A tryptophan on one of the strands marks this site on a VOC family protein from Nitrososphaerota, with a loop bearing leucine, proline and methionine nearby. The binder is a 63-residue minibinder with three helices. All structures and binding outcomes here are computed, not measured.

Target: MDSVTHFEIPCRDQPKMQKFYEDVFGWKIAKLPDMDYHWVTTTDMDPDTWMPKSPGAINGGMRRKETPQDGPVIVLSVKSLDESLRTVTGSGGSIVFPKKEIGEHGYYAQVSDIEGNVLGLWQSKAHD

Starting binder: RRLSPEELERIFDAAFEVLRKEPGMSERQADRVVSMILVMQGIRGGDLDEVLEFLEERRRRRQ

Predicted structure:
Amino acid sequence: MDSVTHFEIPCRDQPKMQKFYEDVFGWKIAKLPDMDYHWVTTTDMDPDTWMPKSPGAINGGMRRKETPQDGPVIVLSVKSLDESLRTVTGSGGSIVFPKKEIGEHGYYAQVSDIEGNVLGLWQSKAHD
Amino acid sequence: RRLSPEELERIFDAAFEVLRKEPGMSERQADRVVSMILVMQGIRGGDLDEVLEFLEERRRRRQ
């Protein structure tokens, strides 16, 4: 079973969107300097296990909204990106962005499901 | 305009410092998350080749 481990919320009016999510849902949102990107904390992490303190909770980001059709994106952690990409294409999905190695940490790709929703796929190389 | 390796280093280091201060975030996790964010931003912004080369150079320096 491959879990969702990251998400992105597209955002045009950053100050208003940040206030909305902070006021309504209590998120913590911090700008990454020199990037049009904010880190979104929905849960504290357990310093001993390095897992979310709230079971099933995930952290994510806020990024620039490029088109009106941009919507939330999820990123799944997969065991084998090669196998996942093969299964995606064999099941009617497609590869939007091919597998790329991300330094020493893992591999990333983007796919679309059978209805055109774009998903991020991440495979870790090593234990965190 | 294309980002230089020096600009990417500054951007990376600044984002890393924000993430490493998060409770329960290890330095390795922060490095991983910033690397992923840069790749996702590069895909959308058209700077991906520069980002990937920067991350590969960074990996080599740490070996």

At the start, binder helix 1 lies along target L32, P33 and M35. Helix 2 crosses the strands, touching target W39, H105, Y108 and W122, and helix 3 reaches target F97, K100 and E104. Each round makes swaps in the incumbent, the best binder so far, and is judged against it.

Problem: What happens with R to M at position 32 and R to K at position 62?

Solution: The design ranks about the same, so the incumbent stays. On helix 2, methionine rests against target H105 and W122 as arginine does, though a backbone hydrogen bond to H105 disappears. On helix 3, lysine preserves the positive charge and the salt bridge to target E104.

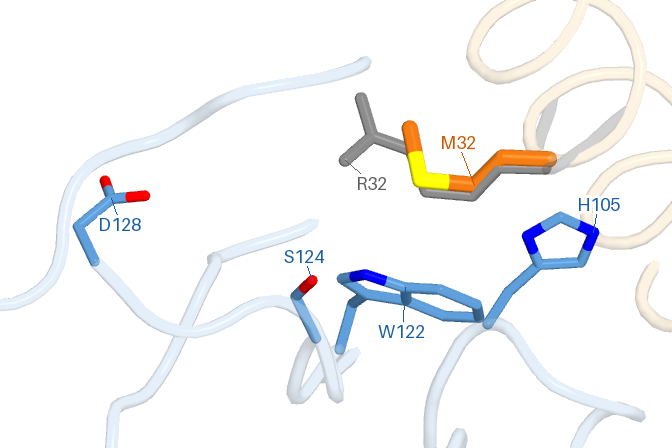
R to M at position 32 near target H105 and W122, with the old side chain gray, the new one orange and target residues blue. Each close-up shows one of several predicted models, with close polar atoms joined by dashes; the description keeps to bonds found in a majority of the models.

Problem: How does the binder fare with A to Y at position 14 and S to Y at position 26?

Solution: It ranks far worse, and both swaps are dropped. In the incumbent, A14 on helix 1 touches target P33, and S26 in the following loop touches target W50. The variant cannot be placed reliably, so its contacts are unknown. A bulky ring may fail to fit at either position.

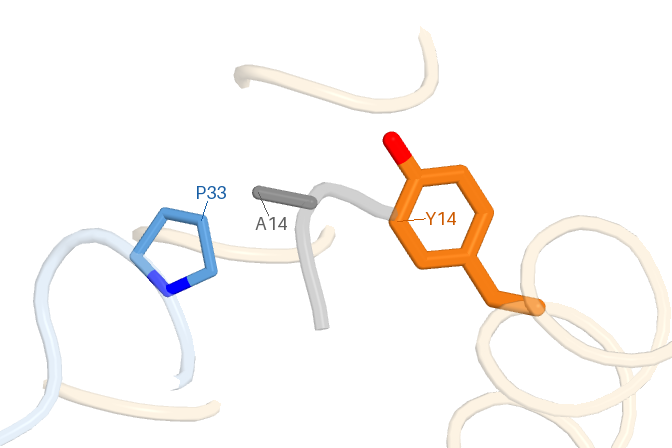
A to Y at position 14 beside target P33, with the variant laid onto the earlier design's pose.

Problem: What is the effect of R to N at position 62?

Solution: Predicted binding is essentially unchanged, and the incumbent stands. Asparagine gives up the salt bridge from helix 3 to target E104 and finds no lasting partner. That charge pair probably contributes little, as is common where water competes for both charges.

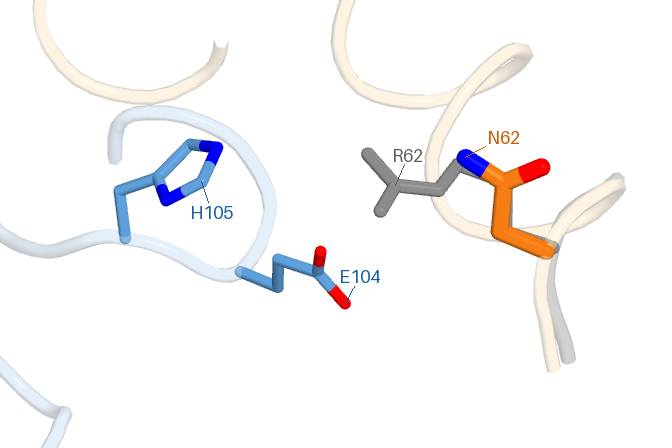
R to N at position 62 near target E104 and H105.

Problem: What comes of P to V at position 23?

Solution: This design is predicted to bind far better and becomes the incumbent. Proline, at the end of helix 1, only grazes target M45, whereas valine settles against target W39 and W50. Binder M25 also reaches target W50, and binder Q41 gains a hydrogen bond to the backbone of target M35, while binder E22 and S26 lose their tryptophan contacts. Nonpolar packing against both rings plausibly explains the gain, though removing proline may also let the backbone adjust.

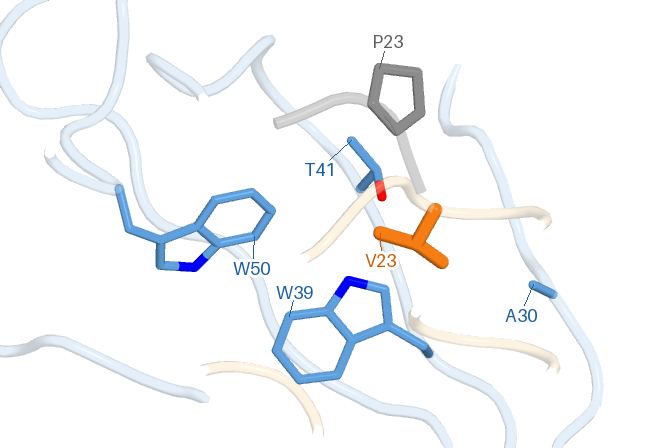
P to V at position 23 near target W39 and W50, with the old binder laid onto the new pose.

Problem: How does Q to E at position 41 compare?

Solution: It ranks about level and is not kept. On helix 2, glutamate still touches target Y37, but it loses glutamine's hydrogen bonds to the backbone of target M35 and D36 and sits near the similarly charged target E8. Those hydrogen bonds appear dispensable.

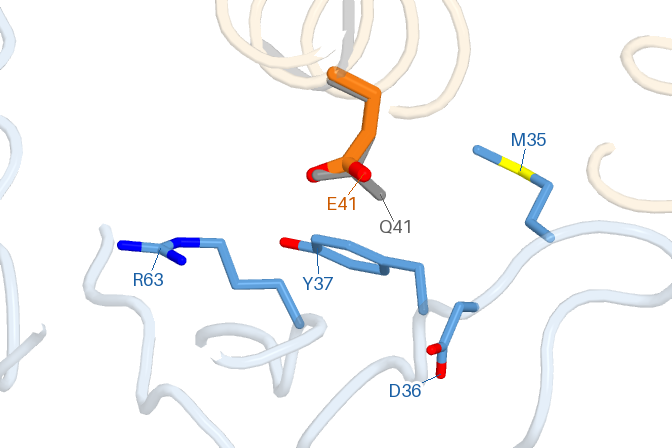
Q to E at position 41 near target M35, D36 and Y37.

Problem: What follows from A to I at position 15 with L to I at position 55?

Solution: The pair is expected to hurt greatly and is discarded. Binder A15 on helix 1 faces target L32 and M35, and isoleucine reaches target P33 too. On helix 3, position 55 moves into fuller contact with target I102. Yet binder I11 and L38 lose target M35. Crowding at position 15 may displace that loop, although this round cannot separate the swaps.

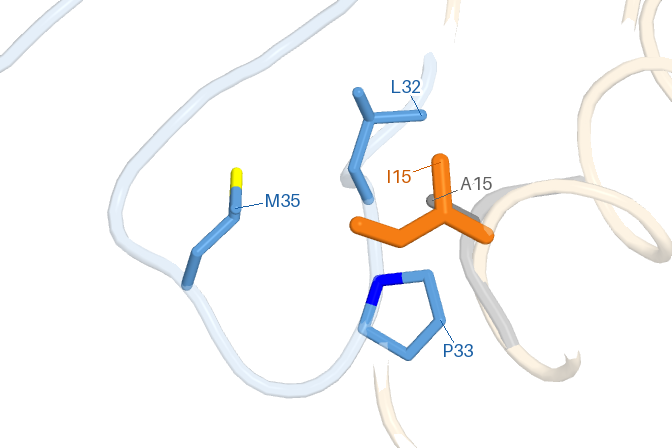
A to I at position 15 against target L32, P33 and M35.

Problem: What does R to M at position 32 do alone?

Solution: The ranking hardly moves, and arginine stays. Either side chain lies against target H105 and W122, suggesting that these rings need a long, flexible neighbor more than a positive charge.

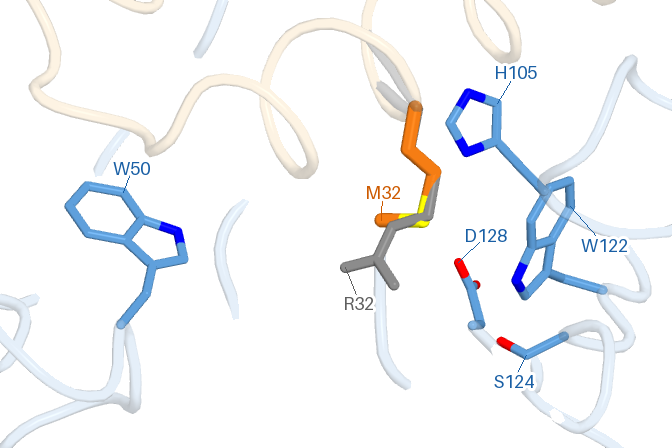
R to M at position 32 near target W50, H105 and W122.

Problem: Where do I to V at position 11 and A to I at position 15 leave the design?

Solution: It is predicted to bind far worse, so neither helix 1 swap survives. The shorter valine keeps target D34 but loses M35. Isoleucine again adds target P33 to its contacts, while binder V18 loses target L32. Bulk at position 15 is again a suspect, though it comes with another change.

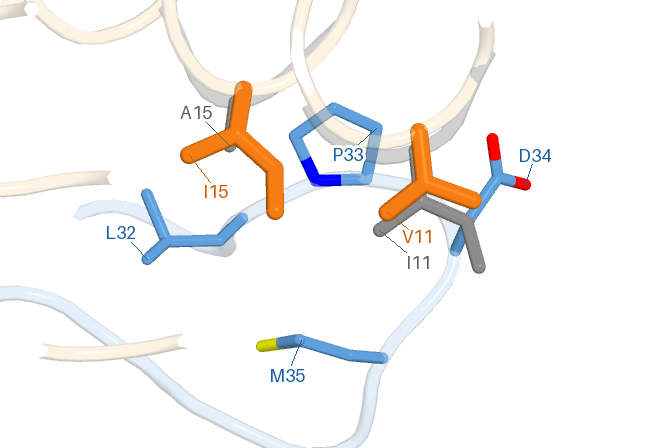
A to I at position 15 and I to V at position 11 along target L32, P33, D34 and M35.

Problem: What about A to M at position 15?

Solution: It ranks worse, and alanine remains. Methionine touches the same target residues, L32 and M35, but binder I11 and I37 lose their hold on target M35. With both isoleucine variants, this single swap suggests a tight space that suits a small residue.

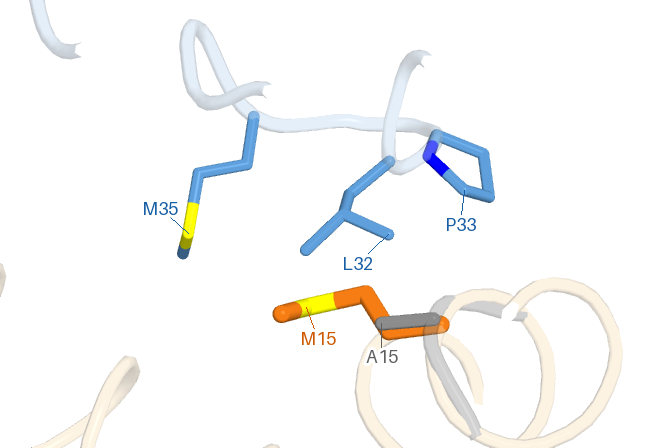
A to M at position 15 against target L32, P33 and M35.

Problem: How do R to D at position 28 and R to A at position 59 affect the binder?

Solution: They are expected to make little difference and are not adopted. On helix 2, aspartate loses arginine's hydrogen bond to the backbone of target D128 and only brushes target H105. On helix 3, alanine keeps target G103 but loses E104. A new salt bridge from binder R32 to target D128 may compensate.

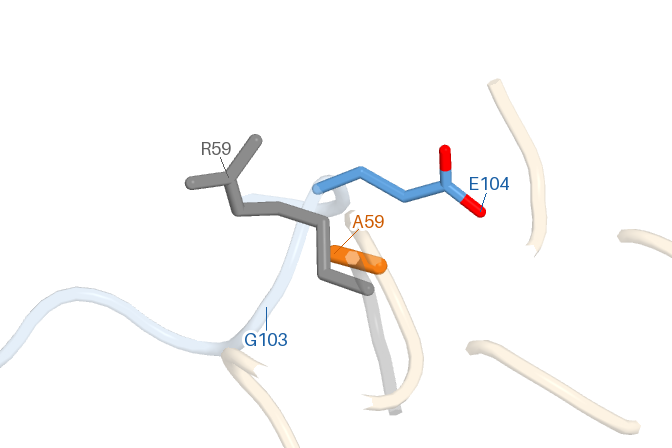
R to A at position 59 beside target G103 and E104.

Problem: What results from V to I at position 18 and L to M at position 52?

Solution: The variant roughly ties with the incumbent, which stays. On helix 1, isoleucine retains target L32 but loses P33. On helix 3, leucine's contact with target K100 gives way to glancing contact with K100 and E101. Both positions seem to tolerate these modest nonpolar changes.

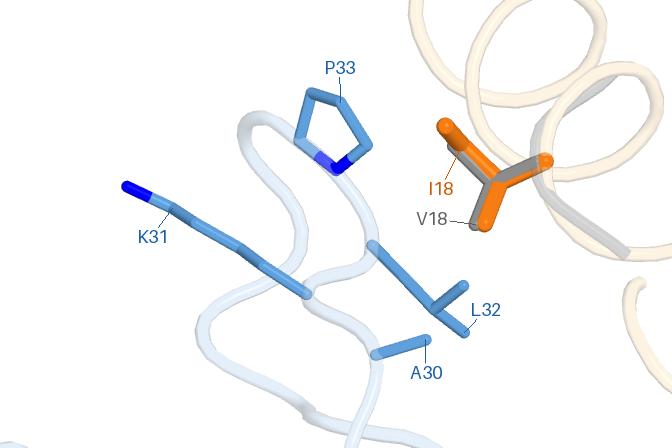
V to I at position 18 near target L32 and P33.

Problem: What happens with I to L at position 11 and R to D at position 32?

Solution: Predicted binding is worse, and the pair is dropped. Leucine keeps target D34 and M35, and aspartate keeps target H105 and W122. However, binder D31 loses its hydrogen bond to target H105, and binder Q41 leaves target Y37. Since methionine is tolerated at position 32, a short, acidic side chain may be the trouble, but leucine could contribute too.

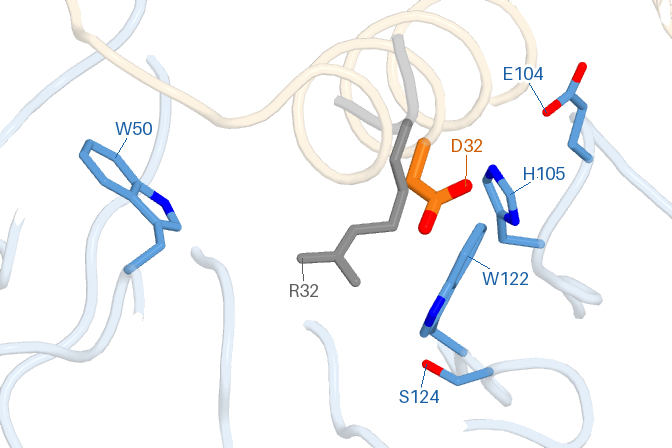
R to D at position 32 near target E104, H105 and W122.

Problem: How does the design fare with L to V at position 8 and V to T at position 33?

Solution: It ranks better, and both swaps enter the incumbent. Position 8 on helix 1 has no consistent target partner before or after. On helix 2, threonine meets target W39 just as the similarly shaped valine does. Binder M40 gains contact with target H6, but the contacts do not clearly explain the improvement or credit either swap.

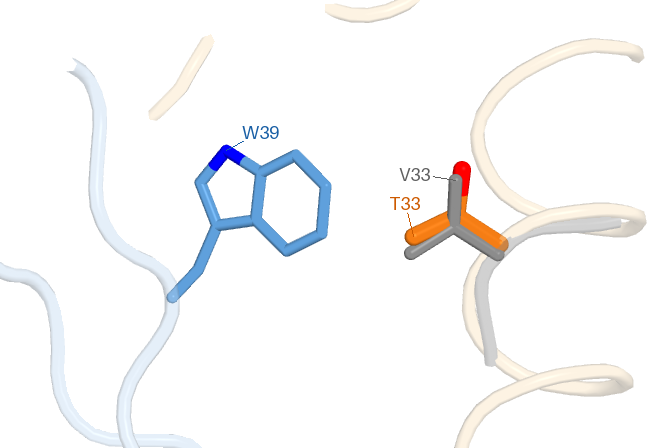
V to T at position 33 against target W39.

Problem: What is the effect of L to E at position 19 with R to M at position 62?

Solution: The design is predicted to bind far worse and is set aside. Glutamate takes leucine's place on helix 1 against target L32 and W39, while methionine loses the salt bridge to target E104. Losing that bridge is harmless in the asparagine round, so the likelier cause is a charge pressed into a nonpolar patch.

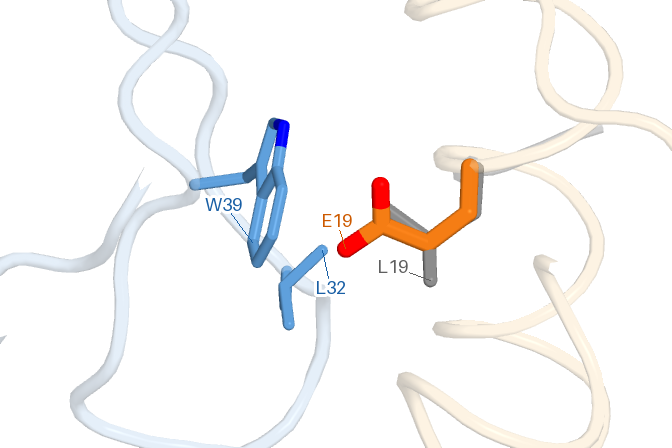
L to E at position 19 against target L32 and W39.

Problem: What comes of E to Q at position 22 and S to P at position 26?

Solution: Together they are expected to help, and both are carried forward. Position 22 on helix 1 only skims target A30 either way. In the loop, serine has no stable target contact, whereas proline lies against target W50. Proline often stacks well on aromatic rings and may stiffen the loop, but removing glutamate's charge could also matter.

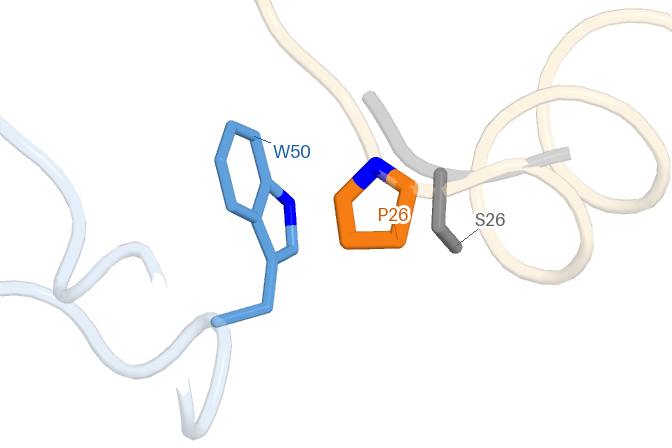
S to P at position 26 beside target W50.

Problem: Where do I to H at position 11 and V to W at position 39 leave the binder?

Solution: It ranks far worse, and the incumbent holds. Histidine trades contact with target M35 for contact with target D34, including a hydrogen bond to its backbone. On helix 2, valine touches only target I102, while tryptophan also spreads over F97, K100 and Y108. The added contacts do not explain the drop. The ring may crowd the strands, or histidine may poorly replace a nonpolar side chain.

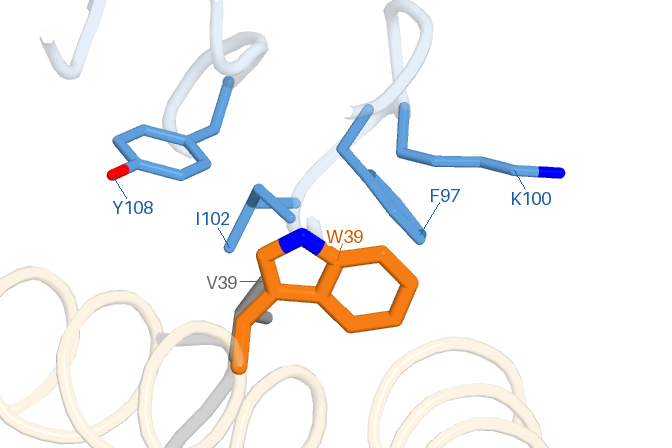
V to W at position 39 near target F97, K100, I102 and Y108.

Problem: What follows from M to Y at position 25 and I to V at position 43?

Solution: These swaps are expected to hurt, and neither is kept. In the loop, tyrosine retains methionine's partners, target W39 and W50. On helix 2, valine keeps target F97 but falls short of Y108. Binder L19 also loses target L32. Either the rigid ring or the shortened side chain could loosen the fit.

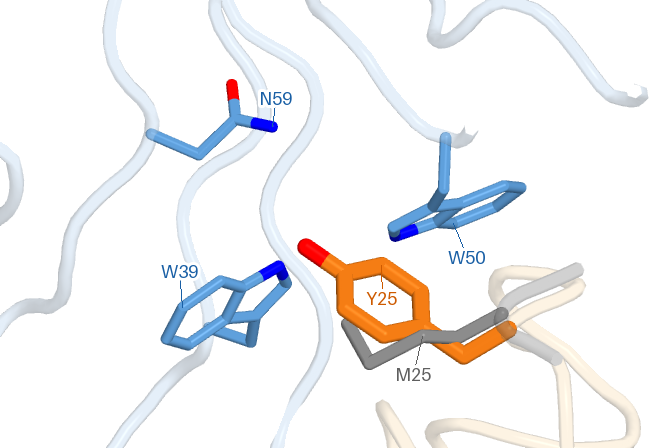
M to Y at position 25 near target W39 and W50.

Problem: How do D to L at position 31 and Q to R at position 41 affect the design?

Solution: It is predicted to bind worse, so both helix 2 swaps are dropped. Leucine removes a negative charge near target E104 but loses the hydrogen bond and close contact with target H105. Arginine touches target M35 while giving up target Y37 and the backbone hydrogen bonds to that loop. Glutamate at position 41 loses those bonds harmlessly, so the lost ring contacts or arginine's size and charge are likelier causes.

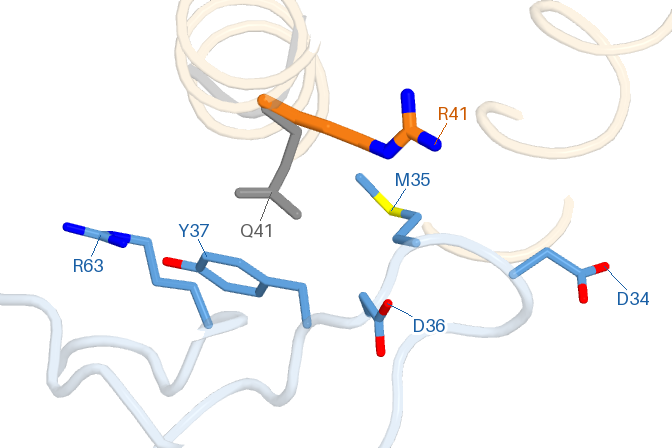
Q to R at position 41 near target M35, D36, Y37 and R63.

The best design overall carries L to V at position 8, E to Q at position 22, P to V at position 23, S to P at position 26 and V to T at position 33. It ranks far better than the start, and its interface is predicted with confidence.

Final binder: RRLSPEEVERIFDAAFEVLRKQVGMPERQADRTVSMILVMQGIRGGDLDEVLEFLEERRRRRQ

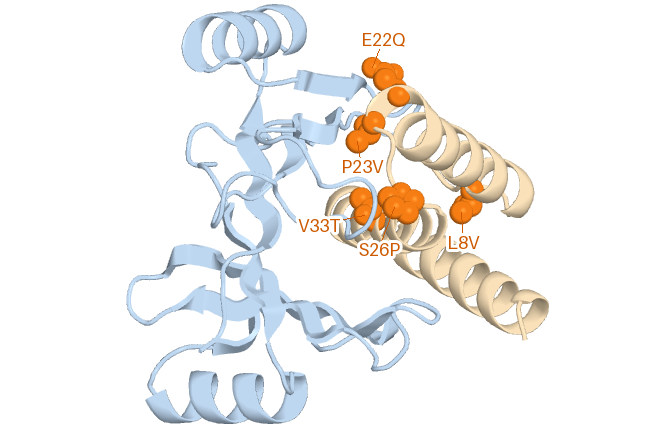
The whole final complex, with the target pale blue, the binder pale orange and the side chains that differ from the start as orange spheres.

The predictions favor, above all, a snug and largely nonpolar cover for target W39 and W50. Valine at binder position 23 is the only gain traced to a single swap. Binder L19, M25, P26 and T33 help cover the same rings, although the last two each arrive with a partner swap. Along the target loop from L32 to M35, the favored binder has alanine at position 15, probably a small residue at 14, and medium aliphatic side chains at 11 and 18.

Across the strands, the predictions favor keeping binder D31 as a hydrogen bond partner for target H105, and a long side chain, arginine or methionine, at position 32 against target H105 and W122. Binder V39 and I43 supply moderate nonpolar bulk against target I102, F97 and Y108. The polar contacts of binder positions 28 and 62 appear optional, as do the hydrogen bonds from position 41.

The clearest thing to avoid is bulk at binder position 15. Paired swaps also argue, less directly, against acidic residues at positions 19 and 32 and large rings at 14, 25, 26 and 39. On this target, side chains that fit the available space tend to rank better than those that merely touch more residues.